The target was a DUF6894 domain-containing protein from Lichenibacterium. Its binding site comprised an exposed β-strand and an adjacent helix, and the binder was an 89-residue minibinder.

Target sequence: MPRYFFHRTDGDFDPDREGTELPNLNAARLEAIRYAAETVKDSPDQIWSSTPFRIEVSDDTGMLLSTVIILEIEAPAARGLRGSQVPDFAGR

Starting binder: SNYPFSITIPGKIDDGNGTLIFIAEVLELTDNVELVDLDGEIDGDIVTLYLTLRDADGNEEEYEVPFPVDASDDEISELINDAVEDFLQ

Co-folded model of the target and the binder:
């Protein structure tokens, strides 16, 4: 089976040196998505406000095949105040 | 594989604290396009994602992808891929 590598960036870069044998690219894509989802579940208070979380999937030649990104957005409860919390500023 | 470059949202999570968390997948099987930036905002019940795409010549374009906060993952992914298709023509 092909071997895929799941490199993690979460402030620091954490390369996967071991890899995982999986039947195909679709299996590797699902594994990366599952890792991202589990990371969100396990770290509800450690939010990626300044450094986005990424999982980069590569093959054994080092070719980048896919990237999974956790994107955090202020929720609807902020109701149009989104721009106001941006360093708004001066021209009030 | 000859799959085109694509960006999809396989998952969206409400953290219960006023934040939405999107899991975005970028399929990177072509050399001719890059996702340079992915960002977003919420205004009322509408989420808008901002995609910045770059072609092989270094031309960048930003796309806005608005959808209701309760849109399904498949609906969001379809809207994003429509923007990617427009860029790739």
């Amino acid at each position: 089976m092909p071997r895929y590598f799941f490199h993690r960036t979460d402030g620091d870069f954490d390369p996967d040196r071991e890899g995982t044998e999986l039947p195909n690219l679709n299996a590797a894509r699902l594994e990366a998505i599952r890792y991202a989802a589990e990371t969100v579940k396990d770290s509800p208070d450690q939010i990626w406000s300044s450094t986005p979380f990424r999982i980069e999937v590569s093959d054994d030649t080092g070719m980048l095949l896919s990237t999974v990104i956790i994107l955090e957005i202020e929720a609807p409860a902020a109701r149009g105040l989104r721009g106001s919390q941006v360093p708004d500023f001066a021209g009030r | 594989s000859n799959y085109p470059f694509s960006i999809t949202i396989p998952g969206k999570i409400d953290d219960g604290n006023g934040t939405l968390i999107f899991i975005a997948e970028v399929l990177e099987l072509t050399d001719n396009v890059e996702l340079v930036d992915l960002d977003g905002e919420i205004d009322g019940d509408i989420v808008t994602l901002y995609l910045t795409l770059r072609d092989a010549d270094g031309n960048e374009e930003e796309y806005e992808v608005p959808f209701p906060v309760d849109a399904s993952d498949d609906e969001i992914s379809e809207l994003i891929n429509d923007a990617v298709e427009d860029f790739l023509q």

The binder's second strand initially paired with the target's strand through backbone hydrogen bonds, in a stretch running from target Leu65 to Ala75. Binder side chains also reached target Arg29, Ile33, Ala36, Ala37 and Val40 on the helix. All structures and effects described here were model predictions, and none was tested experimentally. Each mutant was compared with the parent, the best design up to that point.

## Mutant 1

With p.Pro10Val, p.Glu25Asp and p.Asp39Ser, the binder was predicted to bind more tightly, and this mutant became the parent. The pose shifted. Asp25 preserved the salt bridge to target Arg29 and added contact with target Ile33, which Val10 touched as proline had. Position 39 still only grazed target Leu71. The shorter acid may have fitted the helix better, but no substitution was tested alone.

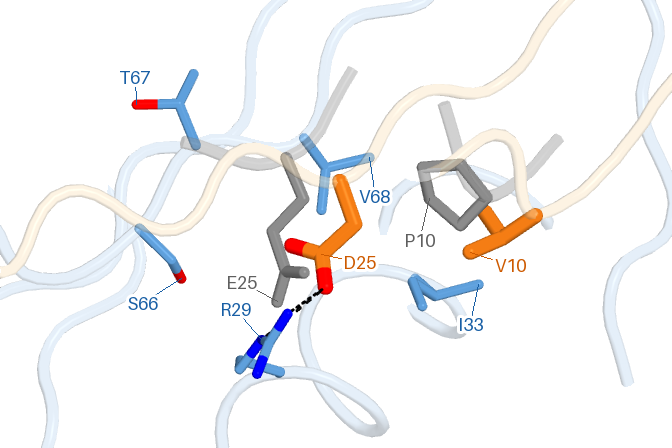
Substitutions p.Glu25Asp and p.Pro10Val near target Arg29 and Ile33, with old side chains gray, new ones orange and target residues blue. Throughout, dashed lines are the polar contacts of just the one model drawn; the description keeps to bonds found in a majority of the models.

## Mutant 2

The mutant carrying p.Ile13Lys, p.Ile21Trp and p.Ala23 in place of Ile23 (p.Ile23Ala) fell far below the parent in predicted binding. Both strand isoleucines had lightly touched the target's strand. Trp21 reached target Val40, Trp48, Ile70, Glu72 and Pro87, while Lys13 and Ala23 met Pro87 and Phe89 in the target's tail. Binder Leu38 lost target Leu71. The added contacts evidently did not ensure a better fit.

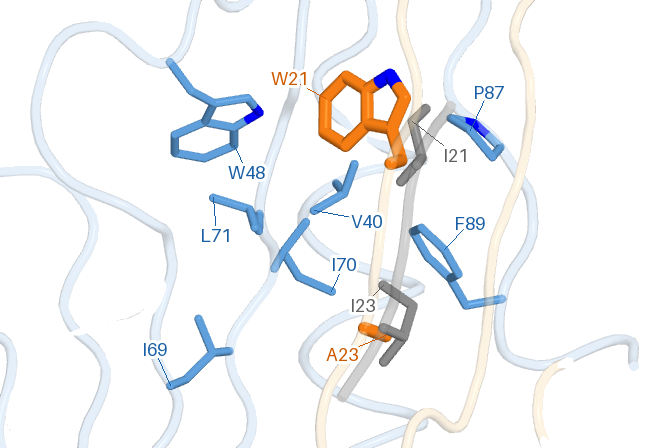
Substitutions p.Ile21Trp and p.Ile23Ala with target Val40, Trp48, Ile70, Pro87 and Phe89.

## Mutant 3

Introducing p.Leu27Lys severely impaired predicted binding. Leu27 had rested against target Arg29, whereas the mutant could not be placed reliably. A positive charge beside that arginine was a plausible cause.

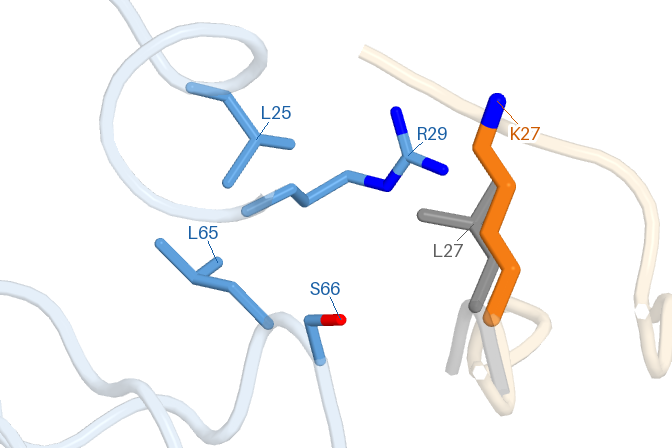
Substitution p.Leu27Lys near target Leu25, Arg29 and Leu65.

## Mutant 4

With p.Lys12Arg, p.Ile13Ser and p.Ile21Leu included, the binder was expected to bind far less well than the parent. Positions 12 and 13 had no persistent target contact before or after. Leu21 made firmer contact with target Glu72, and binder Thr19 gained target Glu74. These changes did not explain the decline.

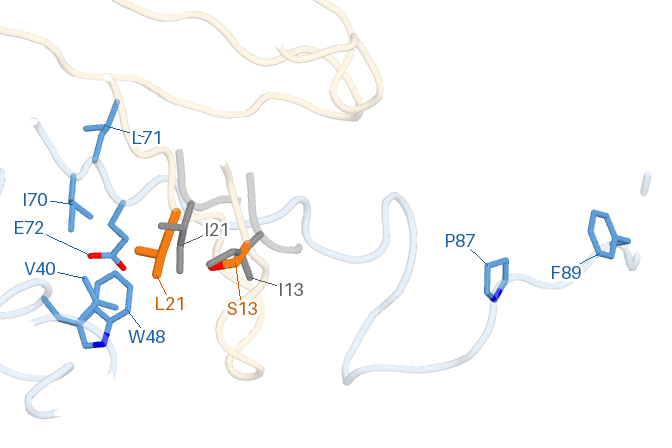
Substitutions p.Ile21Leu and p.Ile13Ser with target Val40, Trp48 and Glu72.

## Mutant 5

With p.Ala24Ile, modelled binding became tighter, and the substitution was carried forward. Ile24 kept the backbone hydrogen bond to target Ile69 and reached target Leu71, which alanine had not. Binder Thr19 and Ile21 also gained target Glu74 and Glu72, respectively. Isoleucine suits β-strands and probably helped by covering nonpolar surface across the paired strands.

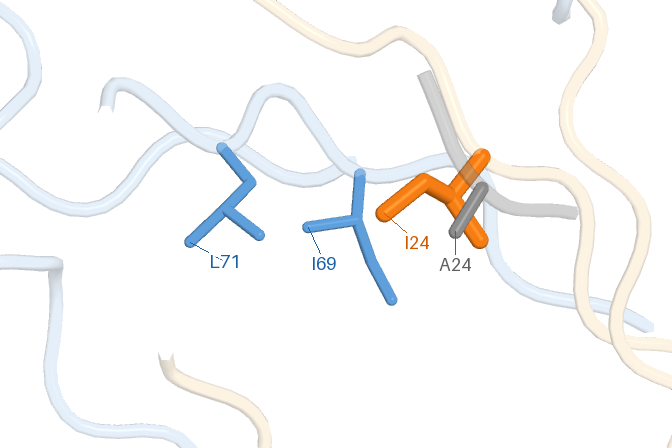
Substitution p.Ala24Ile beside target Ile69 and Leu71.

## Mutant 6

The mutant bearing p.Pro4Asp and p.Glu28His outperformed the parent in predicted binding and replaced it. His28 retained the glutamate's contact with target Leu64 and its hydrogen bonds to Leu65 and Thr67. It added a hydrogen bond to the Leu64 backbone and packing against Leu65 and Ser66, although binder Ile21 lost target Glu72. Position 4 stayed free of lasting target contact, making histidine the likelier, though unproven, contributor.

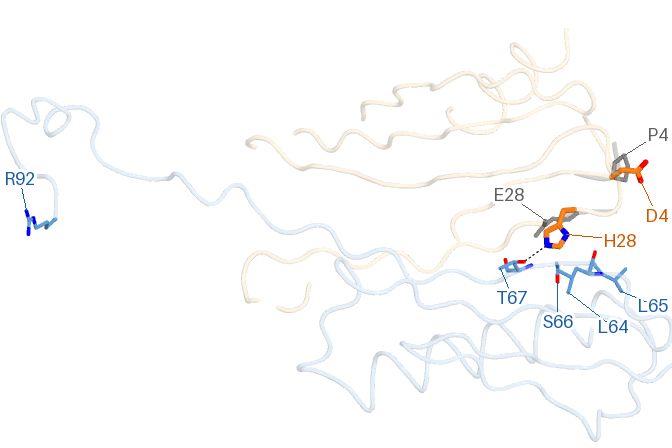
Substitutions p.Glu28His and p.Pro4Asp with target Leu64, Leu65, Ser66 and Thr67.

## Mutant 7

Combining p.Ile21Val and p.Ile24Leu weakened predicted binding. Ile21 had contacted target Val40 and Trp48; the smaller valine kept Val40 but exchanged Trp48 for Glu72. Leu24 kept its backbone bond but lost target Leu71, while binder Leu38 gained target Ile69. Either loss suggested that side-chain shape mattered as well as hydrophobicity.

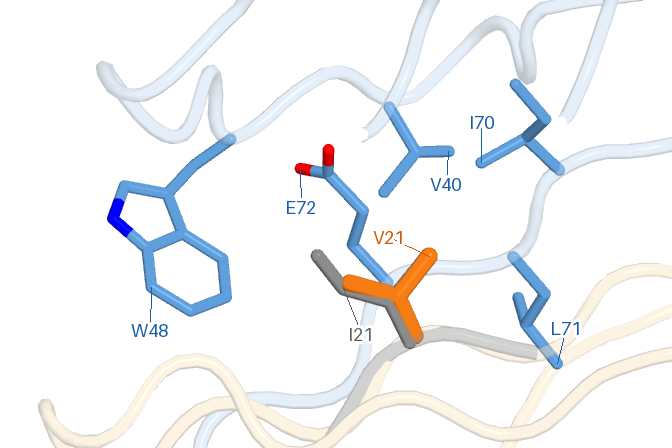
Substitution p.Ile21Val near target Val40, Trp48 and Glu72.

## Mutant 8

With p.Ser6Gly, p.Ile24Glu and p.Val26Thr present, the binder was expected to trail the parent by a wide margin. The pose shifted, and Gly6 lost a faint contact with target Arg29. Glu24 left target Ile69 and Leu71 for a salt bridge with Arg29 and a hydrogen bond to Ser66. Thr26 touched target Ser66 instead of pairing with Thr67, and binder Gly18 and Leu20 lost their backbone bonds. New contacts, including one from binder Asn17 to target Ala75, apparently could not replace the original strand pairing.

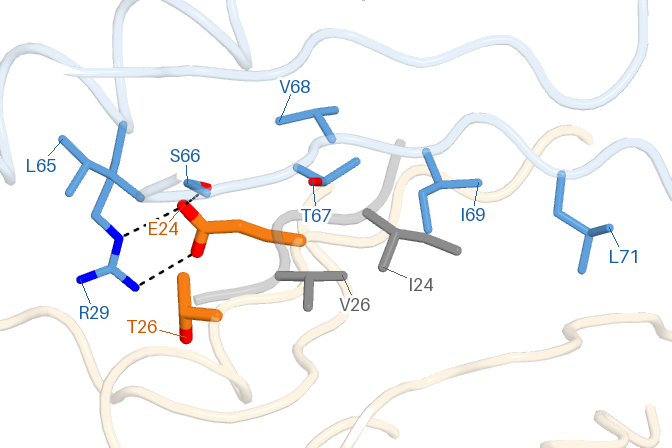
Substitutions p.Ile24Glu and p.Val26Thr with target Arg29, Ser66, Thr67, Ile69 and Leu71.

## Mutant 9

With p.Leu29Glu, predicted binding was much looser. Binder Leu29 had contacted target Leu25 and Leu65, but glutamate kept only Leu25. Binder Ile21 also lost target Trp48, and His28 its hydrogen bond to target Leu64. A carboxylate probably suited this nonpolar patch poorly.

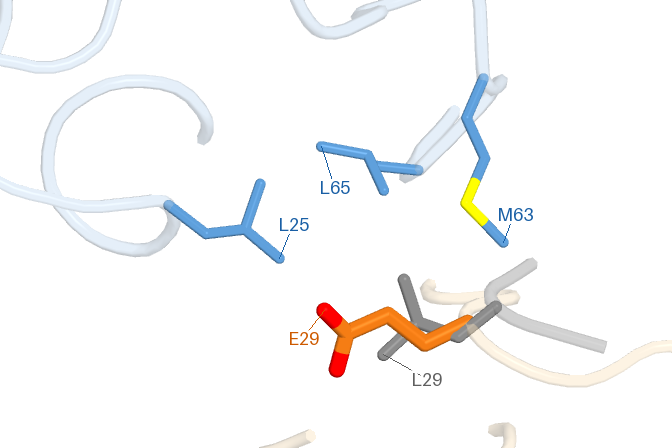
Substitution p.Leu29Glu near target Leu25, Met63 and Leu65.

## Mutant 10

The p.Phe22Met mutant roughly matched the parent in predicted binding and was not retained. Met22 kept the backbone bond to target Leu71 but lost the ring's contact with Ile73, while binder Ile13 gained target Val40. The aromatic ring therefore appeared dispensable.

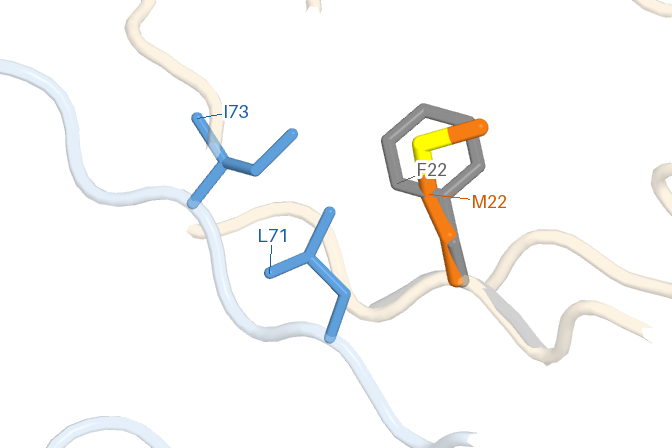
Substitution p.Phe22Met beside target Leu71 and Ile73.

## Mutant 11

Together, p.Val10Glu and p.Leu27Arg greatly impaired modelled binding. Glu10 still touched target Ile33 and added a salt bridge to Arg29, but Arg27 replaced leucine's packing with a positive charge close to that same arginine. Binder Asp25 lost target Ile33, and His28 loosened its hold on target Leu64 and Leu65. Repulsion at position 27 would also fit the lysine result, although Glu10 may have contributed.

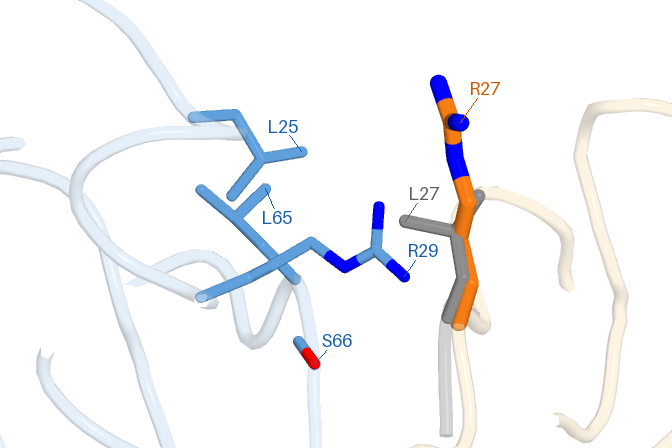
Substitution p.Leu27Arg near target Leu25, Arg29 and Leu65.

## Mutant 12

With p.Leu20Arg included, the binder was expected to underperform the parent markedly. The backbone bond to target Ile73 survived. Further along, binder Ile23 lost target Ala36 and His28 lost hydrogen bonds to the target backbone at Leu64 and Thr67, despite new contacts with target Ser66 and Thr67. Arginine may have unsettled the strand, but the local contacts gave no clear reason.

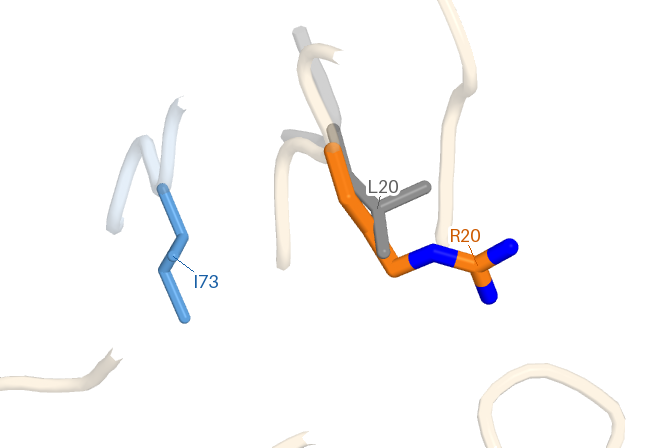
Substitution p.Leu20Arg beside target Ile73.

## Mutant 13

With p.Ile23Gly and p.Leu29Ile, the binder was predicted to bind far more loosely. Glycine gave up target Ala36 and Ala37, and Ile29 only brushed target Leu25 and Leu65. Binder Val10, Ile21 and Asp25 also lost helix contacts, while Leu38 gained target Ile69. Removing the side chain at 23 probably left a gap against the helix, though both substitutions reduced packing.

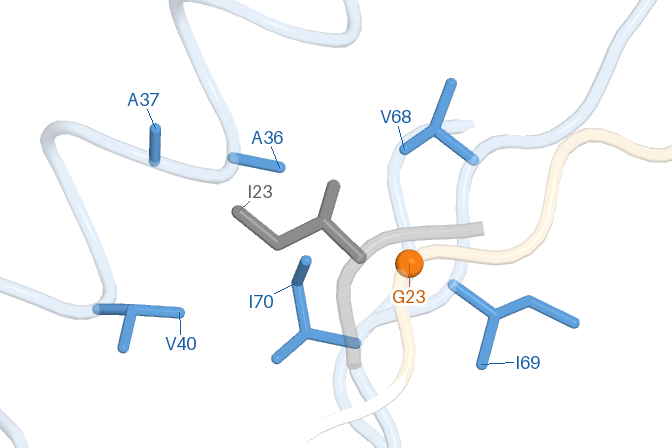
Substitution p.Ile23Gly near target Ala36, Ala37 and Val40.

## Mutant 14

The mutant carrying p.Thr19Ser and p.Leu29Phe lagged far behind the parent in predicted binding. Ser19 only skimmed target Glu72, which threonine had contacted firmly and binder Ile21 now reached. Phe29 kept both target leucines, but neighbouring His28 lost hydrogen bonds to the target backbone, and binder Ile42 lost target Ala75. Either the smaller serine or the bulkier ring could have been responsible.

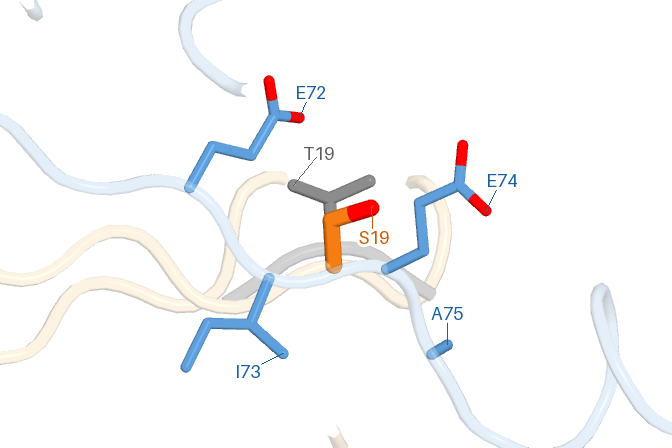
Substitution p.Thr19Ser beside target Glu72, Ile73, Glu74 and Ala75.

## Mutant 15

Pairing p.Leu29Glu with p.Glu41Asp reduced predicted binding. Glu29 again lost target Leu65, and binder Ile21 and His28 again lost contacts. Position 41 went from grazing target Ile73 to grazing both Ile73 and Arg79. The decline was milder than with p.Leu29Glu alone, for no evident structural reason.

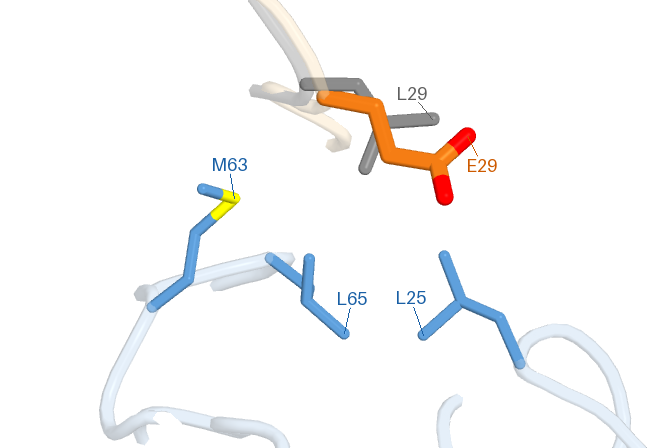
Substitution p.Leu29Glu with target Leu25, Met63 and Leu65.

## Mutant 16

With p.Ile23Pro and p.Val26Ile present, binding was expected to fall far short of the parent's. No reliable pose emerged to compare with Ile23's contacts on target Ala36 and Ala37 or Val26's bond to target Thr67. Proline lacks a backbone NH and distorts β-strands, so it was the more plausible cause.

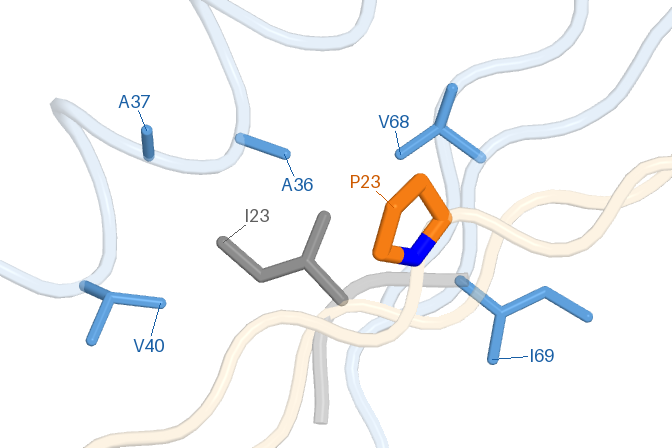
Substitution p.Ile23Pro, overlaid on the parent's pose, near target Ala36, Ala37 and Val40.

## Final design and target preferences

Mutant 6 was the best design overall, with a confidently modelled interface and far better predicted binding than the start. It carried p.Pro4Asp, p.Pro10Val, p.Ala24Ile, p.Glu25Asp, p.Glu28His and p.Asp39Ser.

Final binder: SNYDFSITIVGKIDDGNGTLIFIIDVLHLTDNVELVDLSGEIDGDIVTLYLTLRDADGNEEEYEVPFPVDASDDEISELINDAVEDFLQ

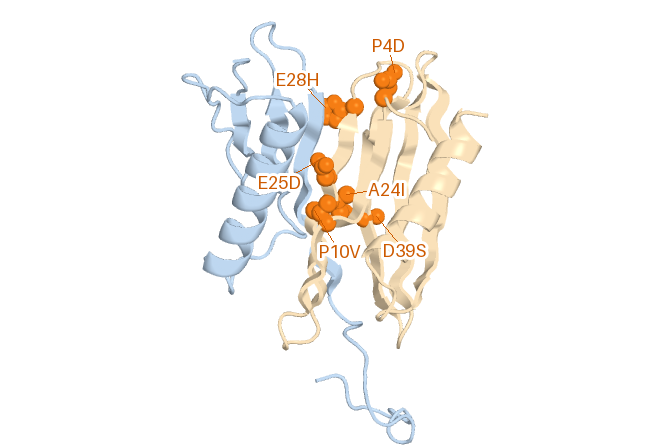
The final complex, with the target pale blue, the binder pale orange and side chains differing from the start shown as orange spheres.

The predictions favored an unbroken binder strand, with positions 18, 20, 22, 24, 26 and 28 bonded to the target backbone. Isoleucine at 24, covering target Leu71, was the only substitution to improve predicted binding in isolation. Leucine was preferred at 20, while 22 tolerated either phenylalanine or methionine. The best design had histidine at 28, combining hydrogen bonds with packing along target Leu64 to Thr67.

Toward the helix, the predictions favored binder Ile21 against target Val40 and Trp48, and Ile23 against Ala36 and Ala37. Target Arg29 was well served by an acid at 25 and leucine at 27, and the patch formed by target Leu25 and Leu65 by leucine at 29. They disfavored positive charge at 20 or 27 and glutamate at 29. On evidence from combined substitutions only, they also disfavored glutamate at 24 and alanine, glycine or proline at 23. New salt bridges did not rescue mutants that lost strand pairing or nonpolar packing.